# Side-chain swaps in a minibinder against VR68_01980

The starting design was a 63-residue minibinder that laid two helices against its target, the bacterial UPF0102 protein VR68_01980.

Target sequence: MYLTRERISLGRAGEEYAAKYLQKRGFRIVERNFRCKLGELDIVARDGPFLVFTEVRSMTGKAFGSPQESITDKKKKKLRQVAQFYAKFRNVGDTPMRFDVVAITADSGGNVIKLDHIVNAL

Starting design: EEDDDDDDLAALFEEFWAQFLEELRKVAGSKNSEERMRRIIRRRMRNFIELMRLLEEDEEEEQ

Backbone model:
């Protein structure tokens, strides 16, 4: 069964869950959905002295059935370039930066059944 | 296609410029405002040059 409009909004629901999770863990959300010619950043947040760029991944049904790419070297380089662009663009100064992943698994009804926070995933 | 990318980039740099002006406005009228403004200008110019370098580097890698 395809619920086309709900599938289109699942990314937003997953990102919202991730943002709330991070806030409850003491992160301060700085910005979401930053876009530039080099690429995108889902969530930018602060965790103590770190500026943390968090990639949000959402899956419904079976997380193991999808070809979930490990992050390639090319993707890692691109994410670092976008983060450098962001830091200069927003004038954040010399601050340690980190990349995290929040992976959300939801059931067919859209309920979150699992959240994995992978710190320092690059 | 290319026009959409240019519009997005223009909007992004309008935001950069607005932040720059706001920083200057915050120090206007304060002690040592001229020195503080010069520091802001130098930092923002350095950032702008680096932003252009990152965009140029990305274009070269696509070829």
């Amino acid at each position: 069964m395809y619920l086309t409009r709900e599938r289109i909004s699942l990314g937003r629901a997953g990102e919202e869950y991730a943002a709330k999770y991070l806030q409850k863990r003491g992160f301060r959300i700085v910005e979401r959905n930053f876009r530039c010619k080099l690429g995108e950043l889902d969530i930018v947040a602060r965790d103590g002295p770190f500026l943390v760029f968090t990639e949000v991944r959402s899956m419904t049904g079976k997380a193991f059935g999808s070809p979930q790419e490990s992050i390639t070297d090319k993707k890692k380089k691109k994410l670092r370039q976008v983060a450098q662009f962001y830091a200069k663009f927003r004038n954040v100064g010399d601050t340690p930066m980190r990349f995290d992943v929040v992976a959300i698994t939801a059931d067919s009804g859209g309920n979150v059944i699992k959240l994995d926070h992978i710190v320092n995933a690059l | 296609e290319e026009d959409d990318d240019d519009d997005d980039l223009a909007a992004l740099f309008e935001e950069f410029w607005a932040q720059f002006l706001e920083e200057l406005r915050k120090v206007a009228g304060s002690k040592n405002s001229e020195e503080r403004m010069r520091r802001i200008i130098r930092r923002r110019m350095r950032n702008f040059i680096e932003l252009m370098r990152l965009l140029e580097e990305d274009e070269e890698e696509e070829q």

All structures and binding effects described here were computed, not measured.

The target offered a hydrophobic patch around F85 and F89, ringed by positive charges. From helix 1 of the binder, L12 and F16 covered part of this patch, while E15 paired with target R90. Helix 2 supplied L51, L54 and L55 to the patch, hydrogen bonds from R43 and N47, and salt bridges from D58, E59 and E61 to target lysines. Each candidate was made from the best design so far, the incumbent, and compared with it.

## N47L and D58E

With N47L and D58E on helix 2, the candidate was predicted to bind more weakly. N47 had hydrogen-bonded to target N91 and the K88 backbone, and D58 had paired with target K78. Leucine's side chain cannot hydrogen-bond, and glutamate holds its charge farther out, but no reliable binding arrangement emerged and neither swap could be singled out.

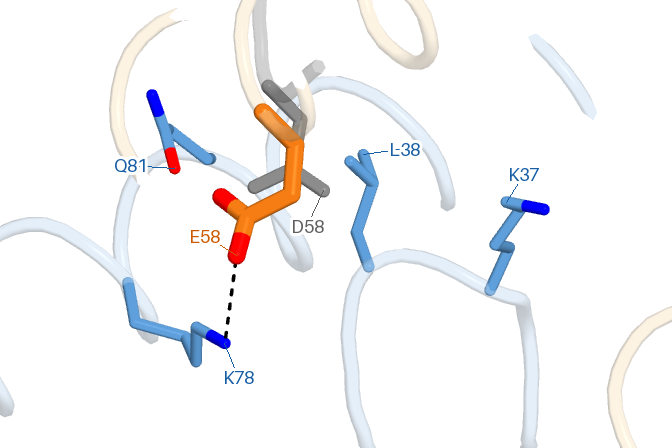
Binder swap D58E, with the old side chain gray, the new one orange, and target K37, L38, K78 and Q81 blue. Each close-up shows one of several predicted models, with close polar atoms joined by dashes; some don't hold up in repeat predictions, and the text doesn't count them.

## L51M

L51M on helix 2 came out far ahead in the prediction and became the incumbent. Both side chains lay against target F85, K88 and F89, so the contacts alone did not explain the gain. Flexible, unbranched methionine may have fitted the aromatic rings more snugly.

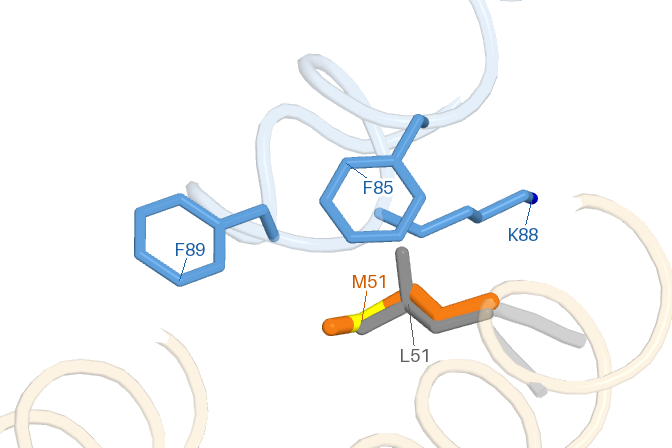
L51M beside target F85, K88 and F89.

## E34L

The helix 2 swap E34L left predicted binding about the same and was not kept. Neither residue made lasting contact with the target.

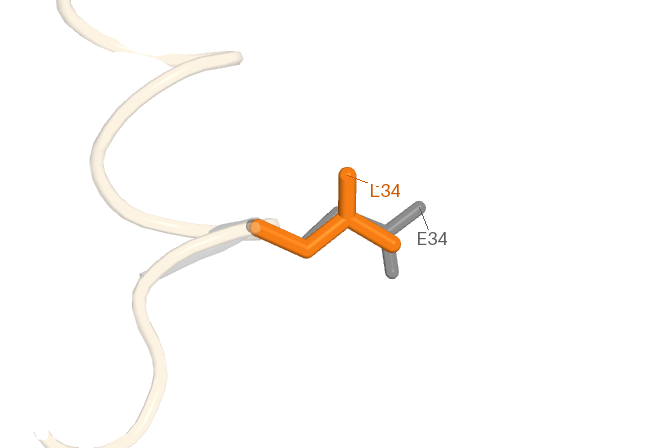
E34L, with no target residue near enough to draw.

## E23L

On helix 1, E23L gave a poorer predicted binder. Old and new residues only grazed target N91, but binder R44 lost its contact with that residue, suggesting an indirect cost.

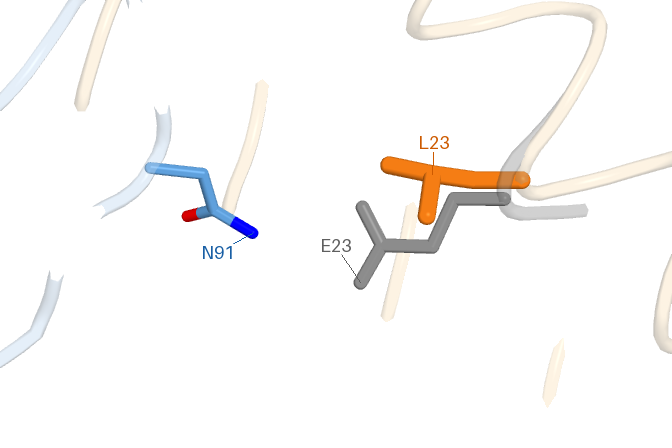
E23L near target N91.

## F16E

F16E on helix 1 was predicted to diminish binding sharply. Glutamate still touched target F89, but a charged group was probably a poor substitute for one aromatic ring resting against another.

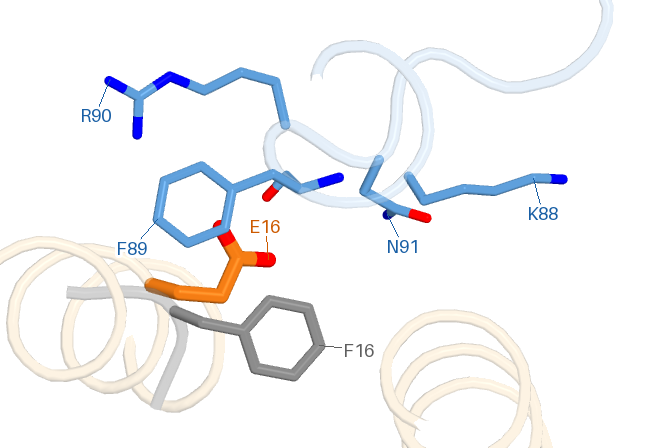
F16E with target K88, F89, R90 and N91.

## M51W and L54K

Together, M51W and L54K on helix 2 fell far behind in the prediction. M51 and L54 had both rested on target F85, and the candidate could not be placed with confidence. Tryptophan's bulk, lysine's charge near a positive surface, or both may have been responsible.

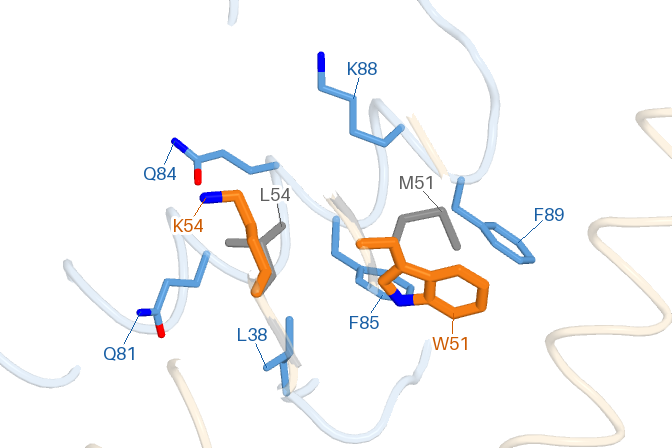
M51W and L54K overlaid on the earlier design's pose, with target L38, Q81, Q84, F85, K88 and F89.

## F16N

The F16N candidate was predicted to bind much more weakly. Asparagine stayed against target F89 and added a hydrogen bond to its backbone, while binder N47 lost its bond to the target K88 backbone. The new bond apparently could not compensate for this and the missing ring.

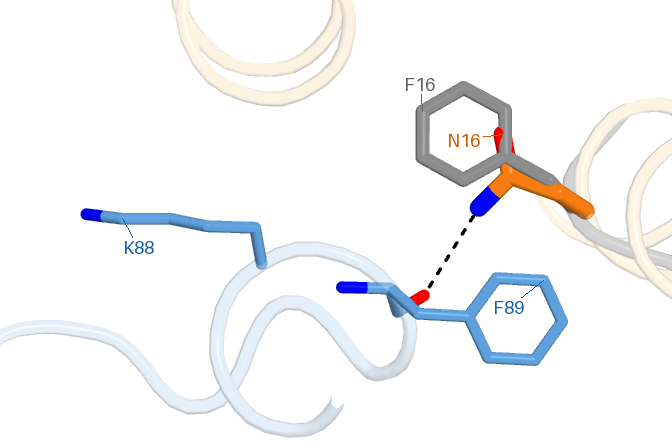
F16N beside target K88 and F89.

## F16L

F16L came out behind in the prediction. Leucine preserved the contact with target F89, although binder E59 lost its salt bridge to target K37. The setback was milder than with glutamate or asparagine, suggesting that hydrophobicity supplied part of phenylalanine's value and ring shape the rest.

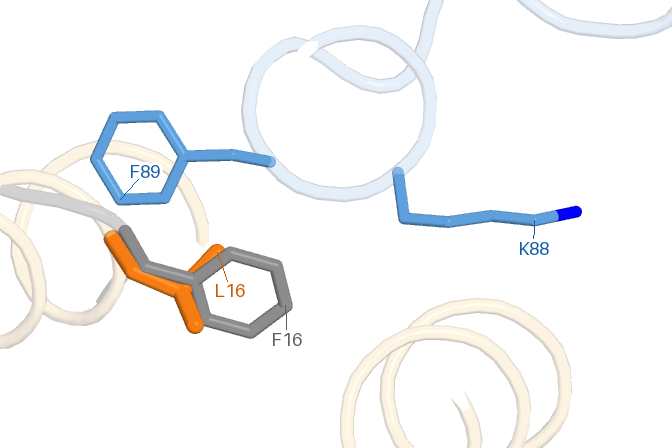
F16L beside target K88 and F89.

## N47Q

Lengthening an amide with N47Q was predicted to diminish binding. Glutamine retained the hydrogen bond to target N91 but lost the one to the target K88 backbone. Asparagine's shorter reach seemed to suit both partners at once.

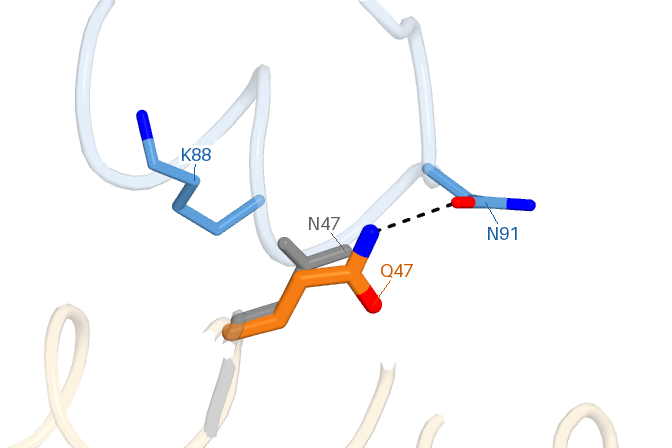
N47Q with target K88 and N91.

## Q19E and M51V

Combining Q19E on helix 1 with M51V produced a far poorer predicted binder, whose placement was uncertain. Q19 had only brushed target F89 and R90, whereas M51 had sat on the aromatic patch. Short, branched valine may have left a gap there, though the added charge could also have mattered.

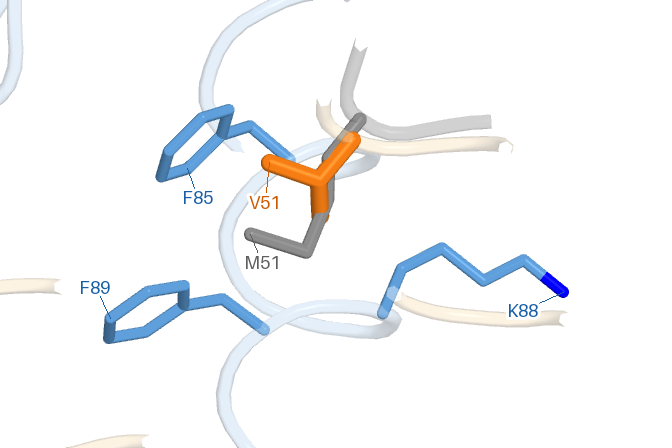
M51V facing target F85, K88 and F89.

## L12Q and F16K

The helix 1 pair L12Q and F16K was predicted to bind far more weakly. L12 had touched target C36 and shared target F89 with binder F16, and with both made polar, no dependable complex emerged. Earlier swaps at position 16 made lysine a suspect, but this candidate could not separate the two effects.

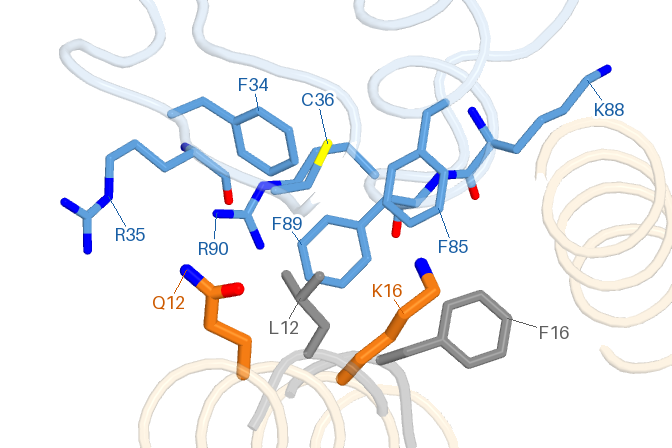
L12Q and F16K overlaid on the earlier design's pose, with target residues including R35, C36, F89 and R90.

## F16H and E23N

F16H with E23N landed far behind in the prediction and yielded no trustworthy pose. Histidine is smaller and more polar than phenylalanine, so it may have suited target F89 poorly. A cost from changing E23, at the fringe near target N91, was also possible.

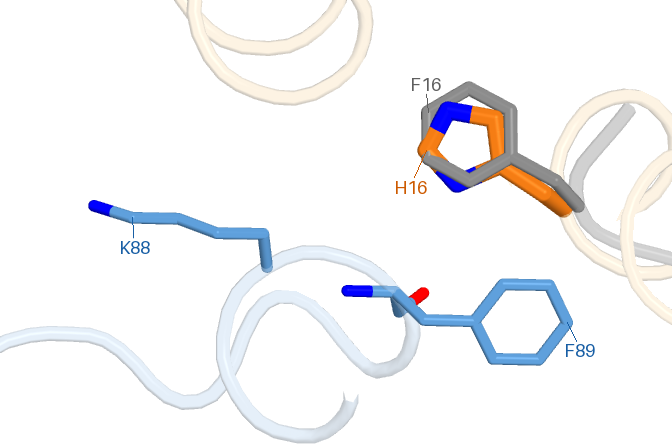
F16H near target K88 and F89.

## L12Y

L12Y made a poorer predicted binder. Tyrosine kept leucine's contacts with target C36 and F89, reached target R35 and hydrogen-bonded to its backbone. These gains did not explain the result; perhaps the large ring was awkward to accommodate.

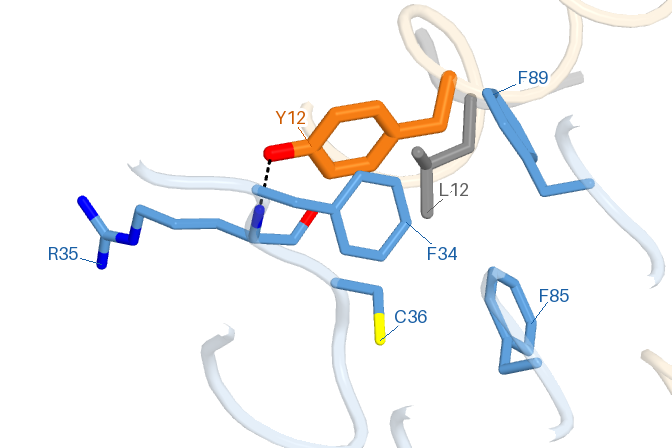
L12Y among target F34, R35, C36, F85 and F89.

## N47W

N47W was predicted to diminish binding greatly. The binder's position became uncertain, plausibly because a bulky ring could not reproduce asparagine's close hydrogen bonding to target K88 and N91.

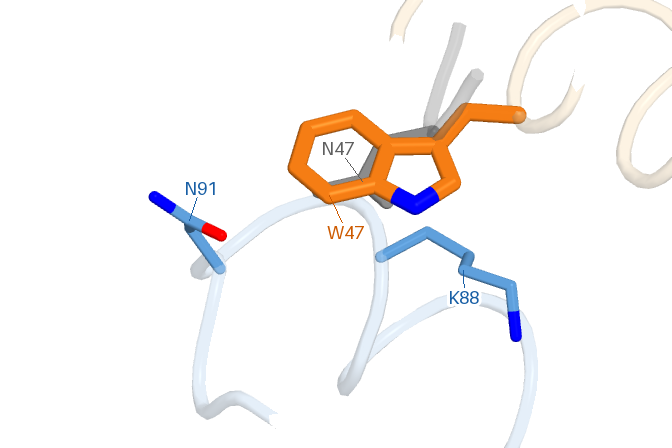
N47W with target K88 and N91.

## E50R

The charge reversal E50R on helix 2 came out behind in the prediction. Both residues leaned on target K88, but arginine brought a positive charge close to the lysine, making repulsion a likely cause. The L51M design remained the incumbent.

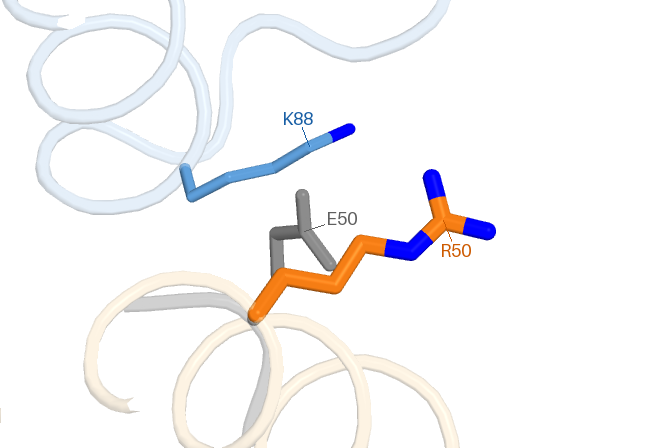
E50R next to target K88.

## D8I and L12Q

With D8I and L12Q on helix 1, the candidate was predicted to bind more tightly, and both swaps were carried forward. D8 had made no stable contact, whereas I8 settled against target R35 and C36. Q12 kept leucine's contacts with target C36 and F89 and hydrogen-bonded to the target R35 backbone. Binder D5 and D6 also engaged target K37, the latter through a salt bridge. The wider footprint probably helped, though this comparison credited only the pair.

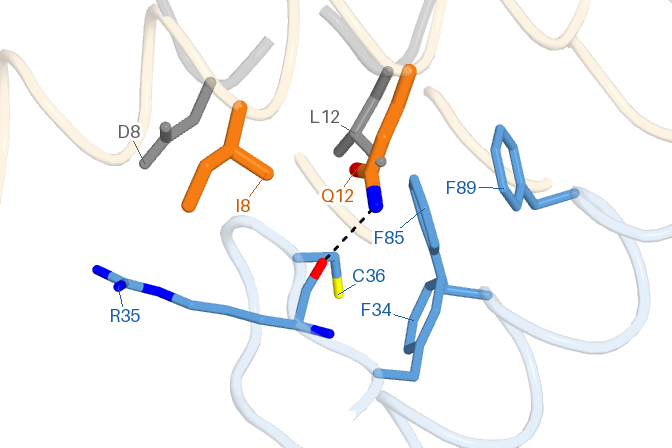
D8I and L12Q with target F34, R35, C36, F85 and F89.

## Q19R

Q19R was predicted to boost binding and joined the incumbent. Glutamine had skimmed target F89 and R90, and arginine made no persistent target contact, so the contacts left this gain unexplained.

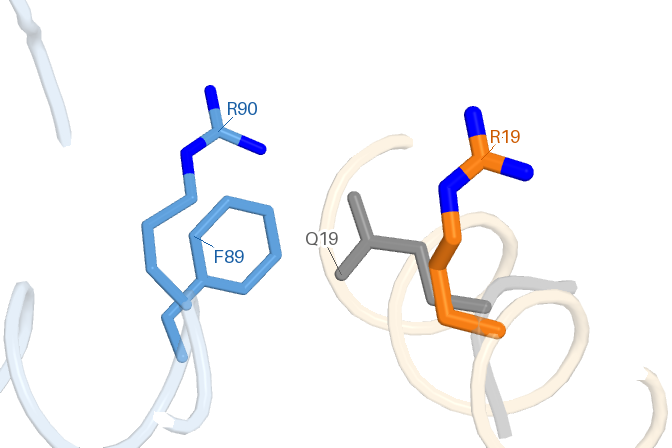
Q19R near target F89 and R90.

## Q12L

Restoring leucine with Q12L gave a much poorer predicted binder and was not kept. Leucine touched target F34, C36 and F89 but could not bond to the R35 backbone. Binder D6 and L55 lost hold of target K37, and binder L54 of target Q81, although binder E59 regained its salt bridge. Glutamine therefore mattered in this background. Since tyrosine had made the same backbone bond without benefit in an earlier one, the advantage may have required a slender side chain as well.

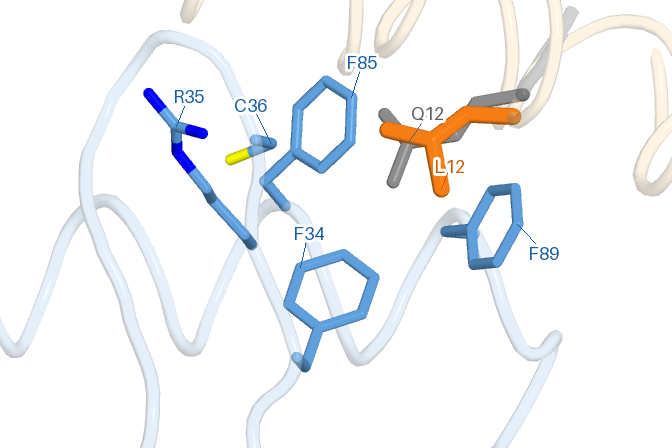
Q12L among target F34, R35, C36, F85 and F89.

## D8I, L12Q, Q19R and L51M together

The best design carried these four swaps and came out far ahead of the start in the prediction, with a confidently modelled interface.

Final design: EEDDDDDILAAQFEEFWARFLEELRKVAGSKNSEERMRRIIRRRMRNFIEMMRLLEEDEEEEQ

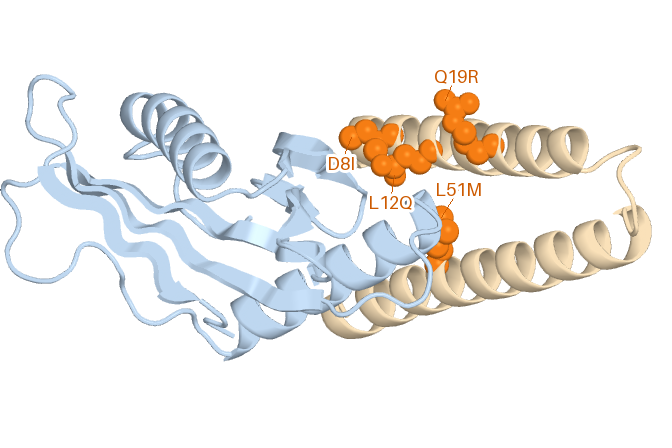
The whole final complex, with the target pale blue, the binder pale orange and the side chains that differ from the start as orange spheres.

## What this target wants from a binder

The predictions favored well-fitted hydrophobic cover for target F85 and F89: phenylalanine at binder position 16 and methionine at 51, with L54 and L55 alongside. At the edges, they favored amides of suitable length to bond with the target backbone, binder Q12 to target R35 and binder N47 to target K88. Acidic binder residues, including D5, D6, E15, E50, D58 and E61, met the positive rim, though of these only E50 was swapped alone. Binder I8 extended the interface without being tested separately, and R19 was favored for no evident reason.

The predictions argued against giving up the binder's phenyl ring at 16, enlarging residue 47, putting tyrosine at 12 or placing a positive charge beside target K88. An added hydrogen bond was not enough by itself, and appeared to pay only when the side chain also suited its surroundings.